Side-chain substitutions in a minibinder against a YkgJ family protein

The site on this YkgJ family cysteine cluster protein from Nitrospirota poses a mixed chemical problem. Its largely helical surface sets aromatic and aliphatic side chains among acidic and basic ones, so a binder has to cover nonpolar groups while accommodating charges of both signs.

Target sequence: MTLLNLLNYELSWHDREKWDKAIHLLKIFLSAHHEEIAHVRDLARIIRFRIDEIDAFIQQNTSIVCPHCERVCCINRHGYYDYEDLIYIHTLGLKPPIYKEDLSDADPCQFLSEFGCTIQRAVRPFRCNWYFCNALLEHIEQGPAKPYRTFIRQLDEILELRKEMLDEFFRILKTNFLHSLSS

Starting minibinder, 73 residues: SLRELVEAFKNADPDLSEEDWFAAFGRILSAIRKSSDDDDDDDDDDDESYILIRELWRVYADKIEEQWRRERR

Co-folded model of the target and the binder:
């Protein structure tokens, strides 16, 4: 029962019960299968290291553009976690943010301050590592090509590692679910 | 061709979910990057793959911003 719920889970940021249940079930599964998910955990750690490597490029460009922006692109809707984000965060042994029920989709992101994002990069939704609005893209494109090409390569490699990590996670989950049916 | 993929992405159904847009973006990005050779050090602003990737990113950003504008109204 618990394993089937994890295979088909529909996460909704606006539904506290679904949010709390996802976190609870993920914690139970990852603890119960700690040794089995060792490779998933290794991939997540590599992904975290690679995301830390792109942080300087992101901060360099956002620090120039975003203070002058008339339209904040860091809004709650763009910063909602999806189920894959929770898998990644919990695999790393990190804590997800405290759920808040009354967020407006269009309001500035709950984690945005006058000095930028207030949460560590490792617990940000994956989108926050690569989503650039048109104003930011325009700025980056006017700069030197080599740093931007390097960032693009790094992002593509992270995307491949993330796919591999998630494929392995769901393979282990599915195998354990099917095994539980035959017992 | 790769340029045809980017144009197809630009003209795709505007009502696709953000998950579908992101999945398509990632697949096309990978295809463009892998079609370019493994040159490890290149400052060429005129490289076709680099230009295509910039176009892809702009199309993606436009789709998300347009969707966000519609939702605000």
């Amino acid at each position: 029962m618990t394993l089937l719920n994890l295979l088909n889970y529909e996460l909704s940021w606006h539904d506290r019960e679904k949010w709390d249940k996802a976190i609870h079930l993920l914690k139970i599964f990852l603890s119960a299968h700690h040794e089995e998910i060792a490779h998933v955990r290794d991939l997540a750690r590599i992904i975290r290291f690679r995301i830390d490597e792109i942080d300087a490029f992101i901060q360099q460009n956002t620090s120039i553009v975003c203070p002058h922006c008339e339209r904040v692109c860091c809004i709650n809707r763009h910063g909602y976690y999806d189920y894959e984000d929770l898998i990644y965060i919990h695999t790393l042994g990190l804590k997800p943010p405290i759920y808040k029920e009354d967020l407006s989709d269009a309001d500035p992101c709950q984690f945005l301050s006058e000095f930028g994002c207030t949460i560590q990069r490792a617990v940000r939704p994956f989108r926050c590592n690569w989503y650039f609005c048109n104003a930011l893209l325009e700025h980056i494109e006017q700069g030197p090509a080599k740093p931007y090409r390097t960032f693009i390569r790094q992002l593509d490699e992270i995307l491949e590692l993330r796919k591999e990590m998630l494929d392995e996670f769901f393979r282990i989950l599915k195998t354990n679910f099917l095994h539980s049916l035959s017992s | 061709s790769l340029r045809e993929l980017v144009e197809a992405f630009k003209n795709a159904d505007p009502d696709l979910s953000e998950e579908d847009w992101f999945a398509a973006f990632g697949r096309i990005l990978s295809a463009i990057r892998k079609s370019s050779d493994d040159d490890d050090d290149d400052d060429d602003d005129d490289d076709e793959s680099y230009i295509l990737i910039r176009e892809l990113w702009r199309v993606y950003a436009d789709k998300i911003e347009e969707q966000w504008r519609r939702e605000r109204r």

All structures and binding changes here are computed predictions, not measurements. Each mutant is made from and compared with the reference, the best design so far, which is initially the starting sequence. That design meets the target through helix 2, helix 3 and the acidic loop between them. Residues belong to the binder unless identified as the target's.

The predicted effect of E18K on binding is detrimental. In helix 2, E18 forms salt bridges with target R77 and R127. Lysine loses both and puts a positive charge near target R77, which probably turns attraction into repulsion. E18 stays.

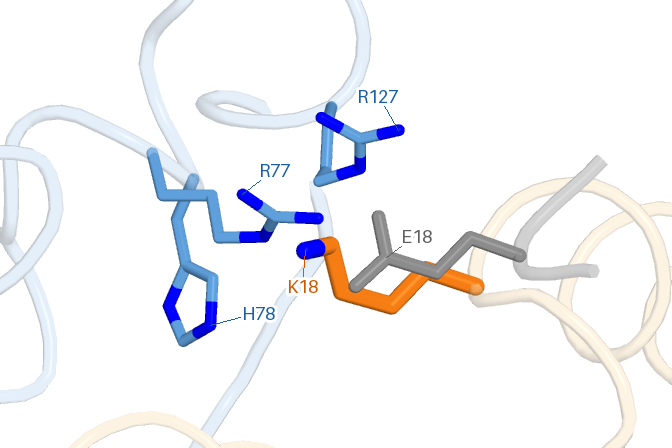
E18K beside target R77, H78 and R127, with the old side chain gray, the new one orange and target residues blue. Here and below, any dashes link polar atoms that lie close in one sampled model; some don't hold up in repeat predictions, and the text doesn't count them.

For Y50V, I53S and A61N together, the computed binding change is about nil. All three lie in helix 3. V50 keeps tyrosine's contacts with target Y148 and R149 but loses target A145 and I152, while S53 trades packing against target I152 for a hydrogen bond to target Y148. N61 reaches further than alanine, resting against target Y131 and hydrogen bonding to target N134 and the backbone of target F132. New polar contacts may offset the lost packing. The reference is unchanged.

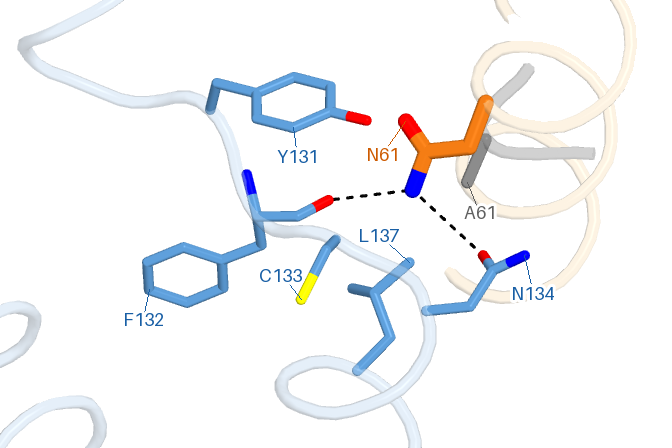
A61N among target Y131, F132, C133, N134 and L137.

Carrying D62Y, the binder is predicted to bind like the reference. D62 in helix 3 hydrogen bonds to target N134, which tyrosine only grazes, so that bond appears to contribute little. The substitution is not kept.

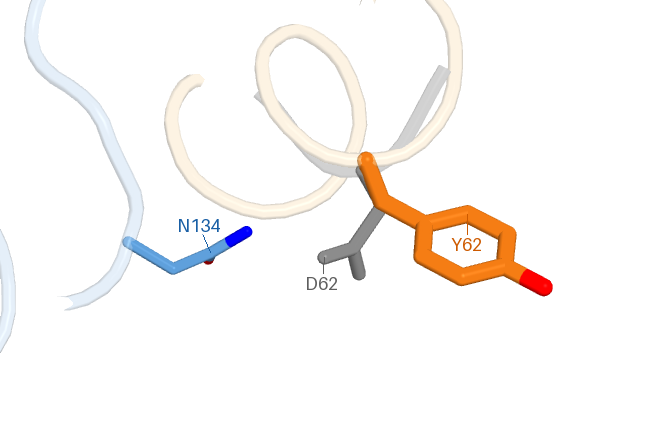
D62Y next to target N134.

The modelled effect of D42S, D44E and W57M on binding is favorable. In the loop, D42 gives up its salt bridge and other contacts with target R149, and neither S42 nor E44 has a lasting partner. In helix 3, W57 spreads across target W130, F132, L137, Y148, F151, I152 and L155, whereas M57 meets only target L137 and I152. Lost contacts do not explain a gain. Flexible methionine may fit this nonpolar patch more easily, but its share cannot be separated from the loop's. This mutant becomes the reference.

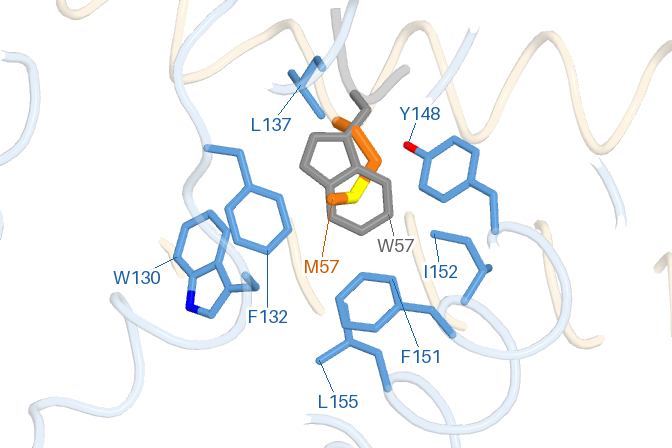
W57M with target W130, F132, L137, Y148, F151, I152 and L155.

For I53M, R54K and M57R, the prediction is a large decrease in binding. In helix 3, M53 still meets target I152, and K54 still meets target E141 and Y148. R57 replaces methionine's nonpolar packing with hydrogen bonds to target Y148 and the backbone of target W130. Stripping water from a charge in this patch plausibly costs more than those bonds repay, though the other substitutions may contribute. None is kept.

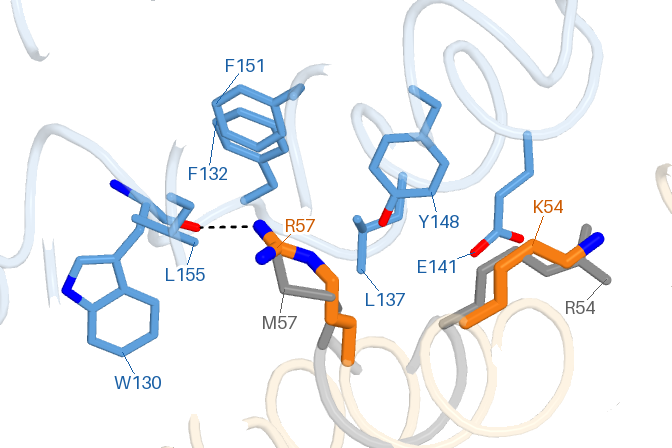
M57R and R54K near target W130, L137, E141 and Y148.

Carrying M57W, Y60F and I64F, the binder is expected to bind far worse than the reference. In the reference, M57 contacts target L137 and I152, Y60 target W130 and Y131, and I64 target H78 and Y131. The mutant cannot be placed reliably, so its contacts are unknown. Extra aromatic bulk may crowd this face of helix 3. The reference stands.

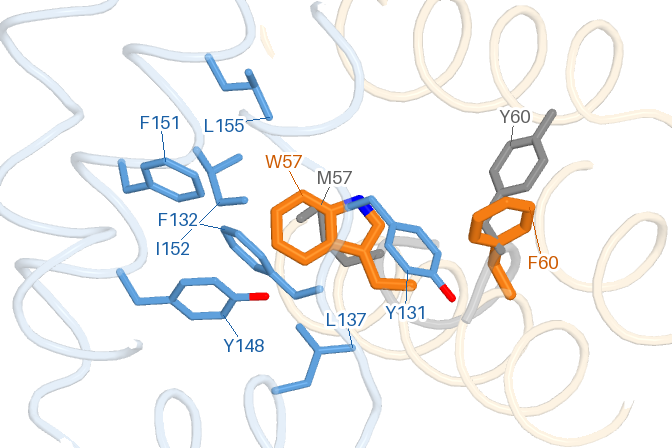
M57W and Y60F near target Y131, F132, L137 and I152.

The predicted effect of R54K with E71V on binding is strongly detrimental. R54 lies against target E141 and Y148, and E71, at the end of helix 3, pairs with target R77. No dependable complex emerges for the mutant. Valine cannot form a salt bridge and lysine lacks arginine's flat guanidinium group, so either loss could matter. Both substitutions are dropped.

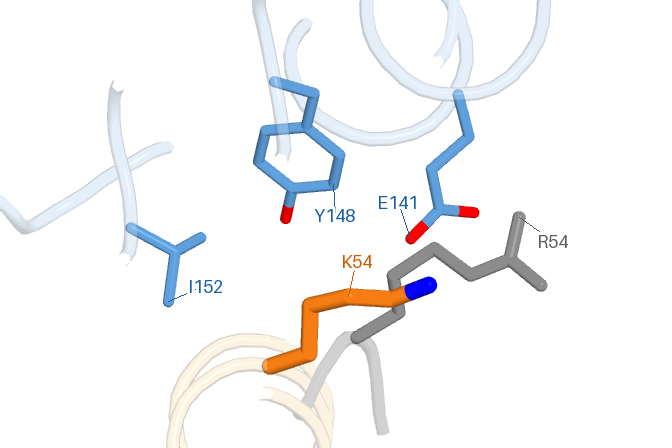
R54K with target E141, Y148 and I152.

For D43Q with R54E, computed binding falls steeply. Loop residue D43 only brushes target K146, and Q43 has no stable contact. E54 still touches target Y148 but sets a negative charge beside target E141, a likely source of repulsion. The binder also shifts, taking F22 off target F126 and L159. The mutant is discarded.

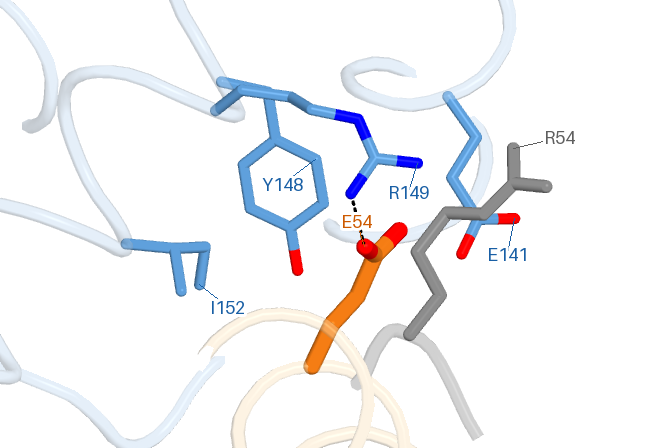
R54E beside target E141, Y148, R149 and I152.

Carrying W21V, R58L and Q67Y, the binder is predicted to bind far worse than the reference. W21 in helix 2 and Q67 in helix 3 have little or no target contact, while R58 in helix 3 rests on target L137 and forms a salt bridge with target E141. Losing that charge pair is one possible cause, and a destabilized helix 2 is another. The mutant's placement is too uncertain to say, and it is not kept.

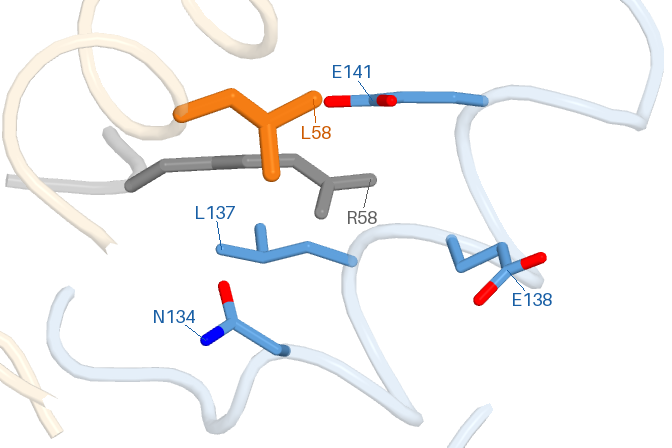
R58L, laid onto the earlier design's pose, with target N134, L137, E138 and E141.

The modelled effect of D43E, Y50N and E71D on binding is strongly detrimental. E43 loses aspartate's marginal contact with target K146, and N50 meets target I152 where tyrosine met target R149. D71 keeps its charge but loses the salt bridge to target R77, probably because it is one methylene shorter. A new bridge from E65 to target R71 apparently does not compensate, and the reference stays.

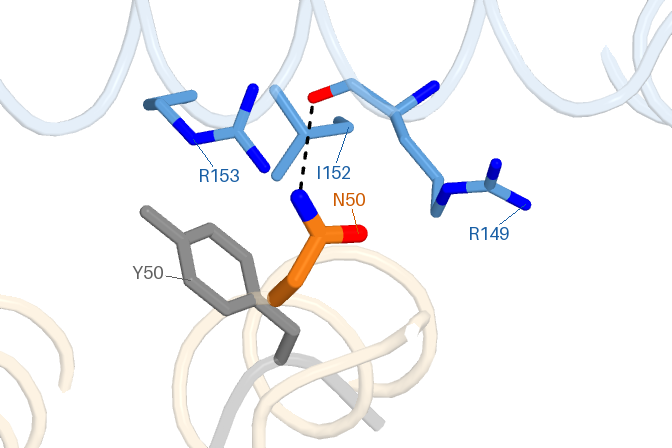
Y50N with target R149, I152 and R153, the old binder laid onto the new pose.

For Y50R with R58Y, predicted binding drops sharply. The pair removes the ring that lies against target R149 and the charge that pairs with target E141. The mutant has no trustworthy bound arrangement, so repulsion between R50 and target R149 is only a conjecture. Neither substitution is kept.

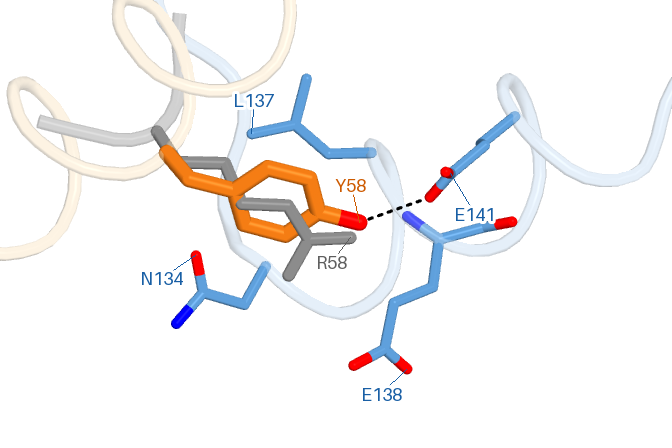
R58Y near target N134, L137, E138 and E141.

Carrying E18Y, F22S and D45S, the binder is expected to bind worse than the reference. Y18 replaces the salt bridge to target R127 with a hydrogen bond and packing. F22 in helix 2 covers target F126, W130 and L159, all of which serine abandons, and S45 in the loop has no steady partner. The binder shifts, and the lost nonpolar cover and charge pair are both plausible causes of the decline. The mutant is set aside.

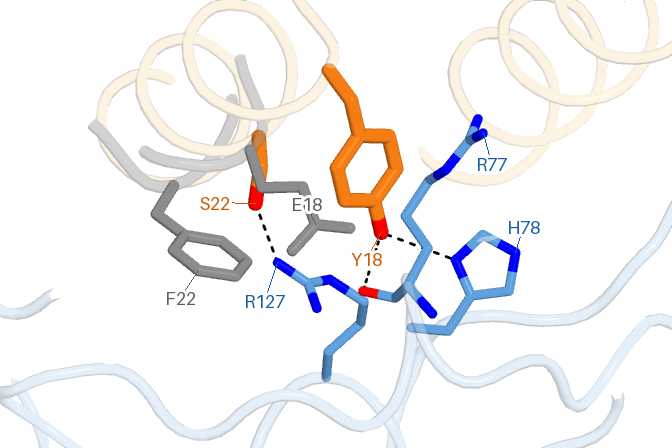
E18Y and F22S with target R77, H78 and R127, the old binder laid onto the new pose.

The computed effect of R33N on binding is roughly neutral. R33 in helix 2 forms salt bridges with target D156 and E160, while asparagine keeps only the packing against target D156. These bridges seem to add little, perhaps because water competes for the charges. R33 stays.

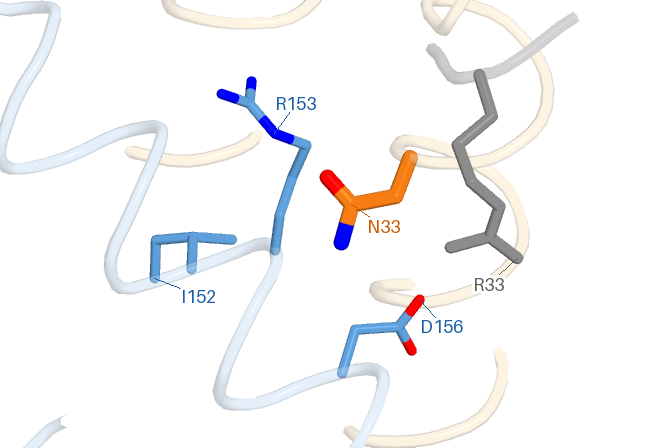
R33N with target I152, R153 and D156, the old binder laid onto the new pose.

For D45Y with R58L, the predicted change in binding is a large decrease. Where D45 hardly reaches target R149, Y45 lies against target R153 and hydrogen bonds to target D156. L58 keeps the contact with target L137 but loses the salt bridge to target E141. That loss is the likelier cause, given the earlier mutants lacking R58, though it is not isolated. The reference is unchanged.

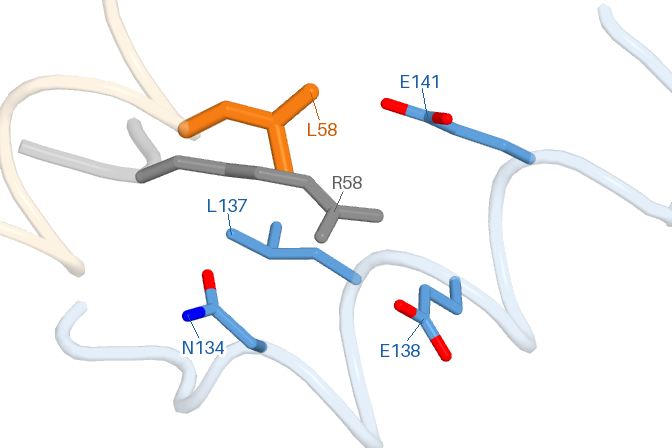
R58L beside target N134, L137, E138 and E141.

Carrying R54K, M57L and A61L, the binder is modelled as binding far worse than the reference. R54 and M57 pack against target E141, Y148, L137 and I152 between them, and A61 just skims the target segment from Y131 to L137. Branched leucines may fit poorly here, but without a reliable complex the cause is unresolved. None is kept.

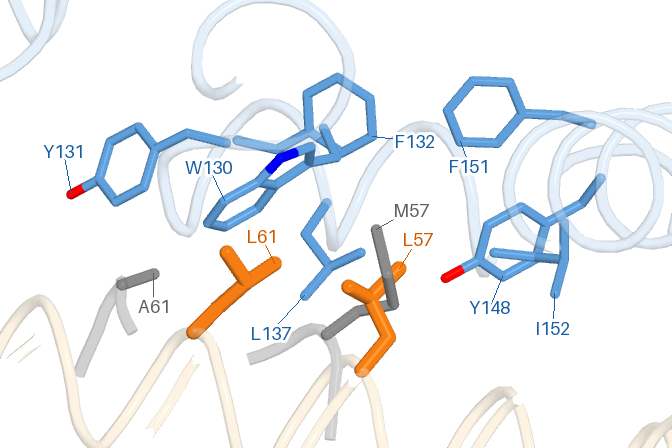
M57L and A61L among target W130, Y131, F132, L137 and I152.

The predicted effect of S36A with D45K on binding is favorable. Loop position 36 has no lasting target contact before or after. D45 scarcely meets target R149, whereas K45 rests on target P144 and hydrogen bonds to the backbone of target E141, Q142 and G143. Free carbonyls at the end of a helix suit an ammonium group, which may explain the gain, although S36A could also influence the loop. S42 and D43 gain hydrogen bonds to target R149 and K146, while Y60 loses target Y131 and E65 its bond to target N134. This mutant becomes the reference.

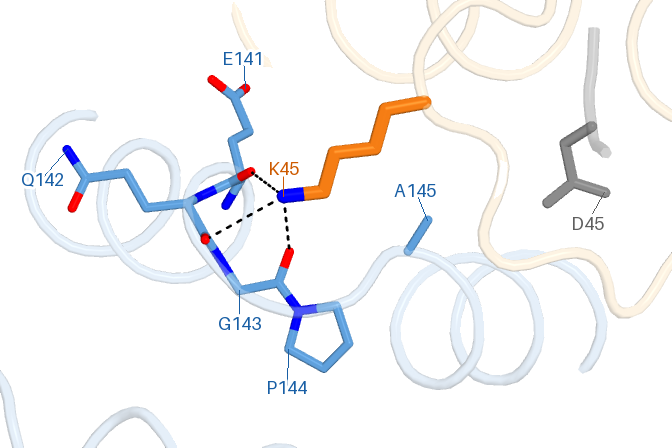
D45K with target E141, Q142, G143, P144 and A145, the old binder laid onto the new pose.

For Y60L, computed binding increases. Tyrosine and leucine both sit against target W130, so the local contact does not explain the result. Elsewhere F25 gains target L159, M57 gains target F132 and R58 hydrogen bonds to target N134, although E18 loses a salt bridge to target R77. The smaller side chain may let both helices settle more closely. Y60L joins the reference.

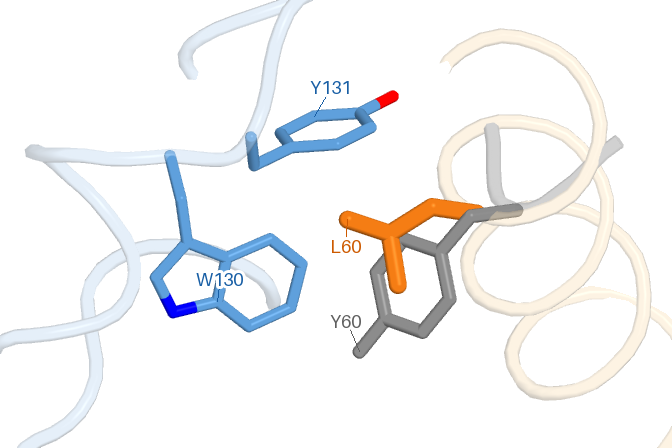
Y60L beside target W130 and Y131.

Carrying F22L, the binder is predicted to bind much like the reference. Leucine keeps phenylalanine's contacts with target F126 and W130 but loses target L159, and E18 and E19 come near the like-charged target D82. A sizeable nonpolar side chain seems to suffice at position 22. F22 stays.

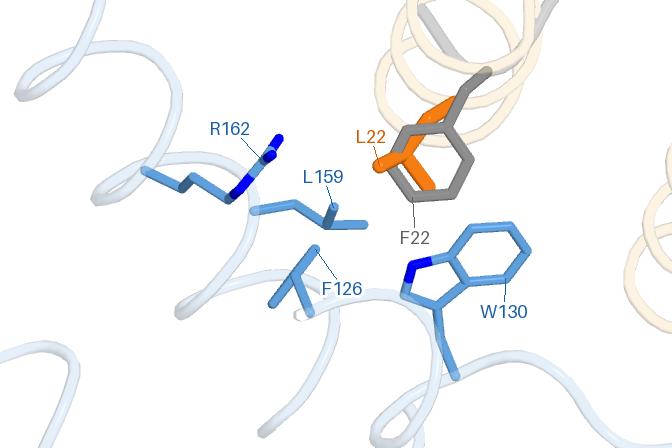
F22L with target F126, W130, L159 and R162.

The best design overall carries S36A, D42S, D44E, D45K, W57M and Y60L. It is predicted to bind far better than the start, and its interface is modelled with confidence.

Final sequence: SLRELVEAFKNADPDLSEEDWFAAFGRILSAIRKSADDDDDSDEKDDESYILIRELMRVLADKIEEQWRRERR

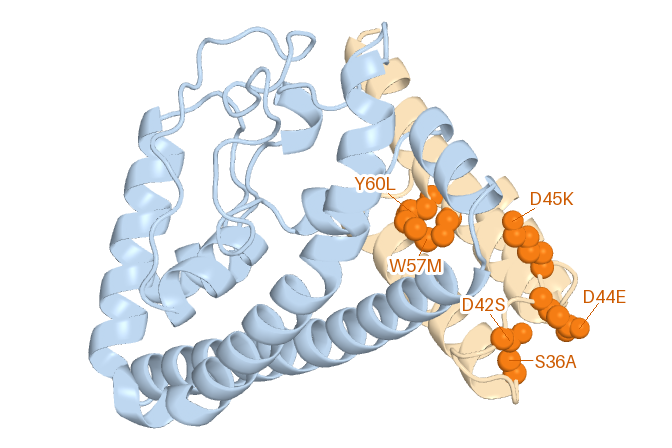
The final complex, with the target pale blue, the binder pale orange and side chains that differ from the start as orange spheres.

The predictions favor a binder that covers the nonpolar surface around target F126, W130, F132, I152 and L159, with phenylalanine or leucine at 22, methionine at 57 and leucine at 60. Around this core they favor E18 facing target R127, E71 reaching target R77, Y50 against target R149, and R54 and R58 beside target E141. Every mutant that replaces either arginine has far worse predicted binding, though always alongside other substitutions. In the loop they favor a lysine at 45 that reaches the target backbone, with aspartates facing target K146, R149 and R153. Of the retained substitutions, only Y60L is tested alone.

The salt bridges of R33 and the hydrogen bond of D62 appear dispensable. The predictions disfavor a positive charge at 18 and, on the weaker evidence of combined substitutions, a small polar residue at 22, an acid at 54, a charge at 57, a neutral residue at 58, a shorter side chain at 71 and added aromatic bulk at 57 and 64.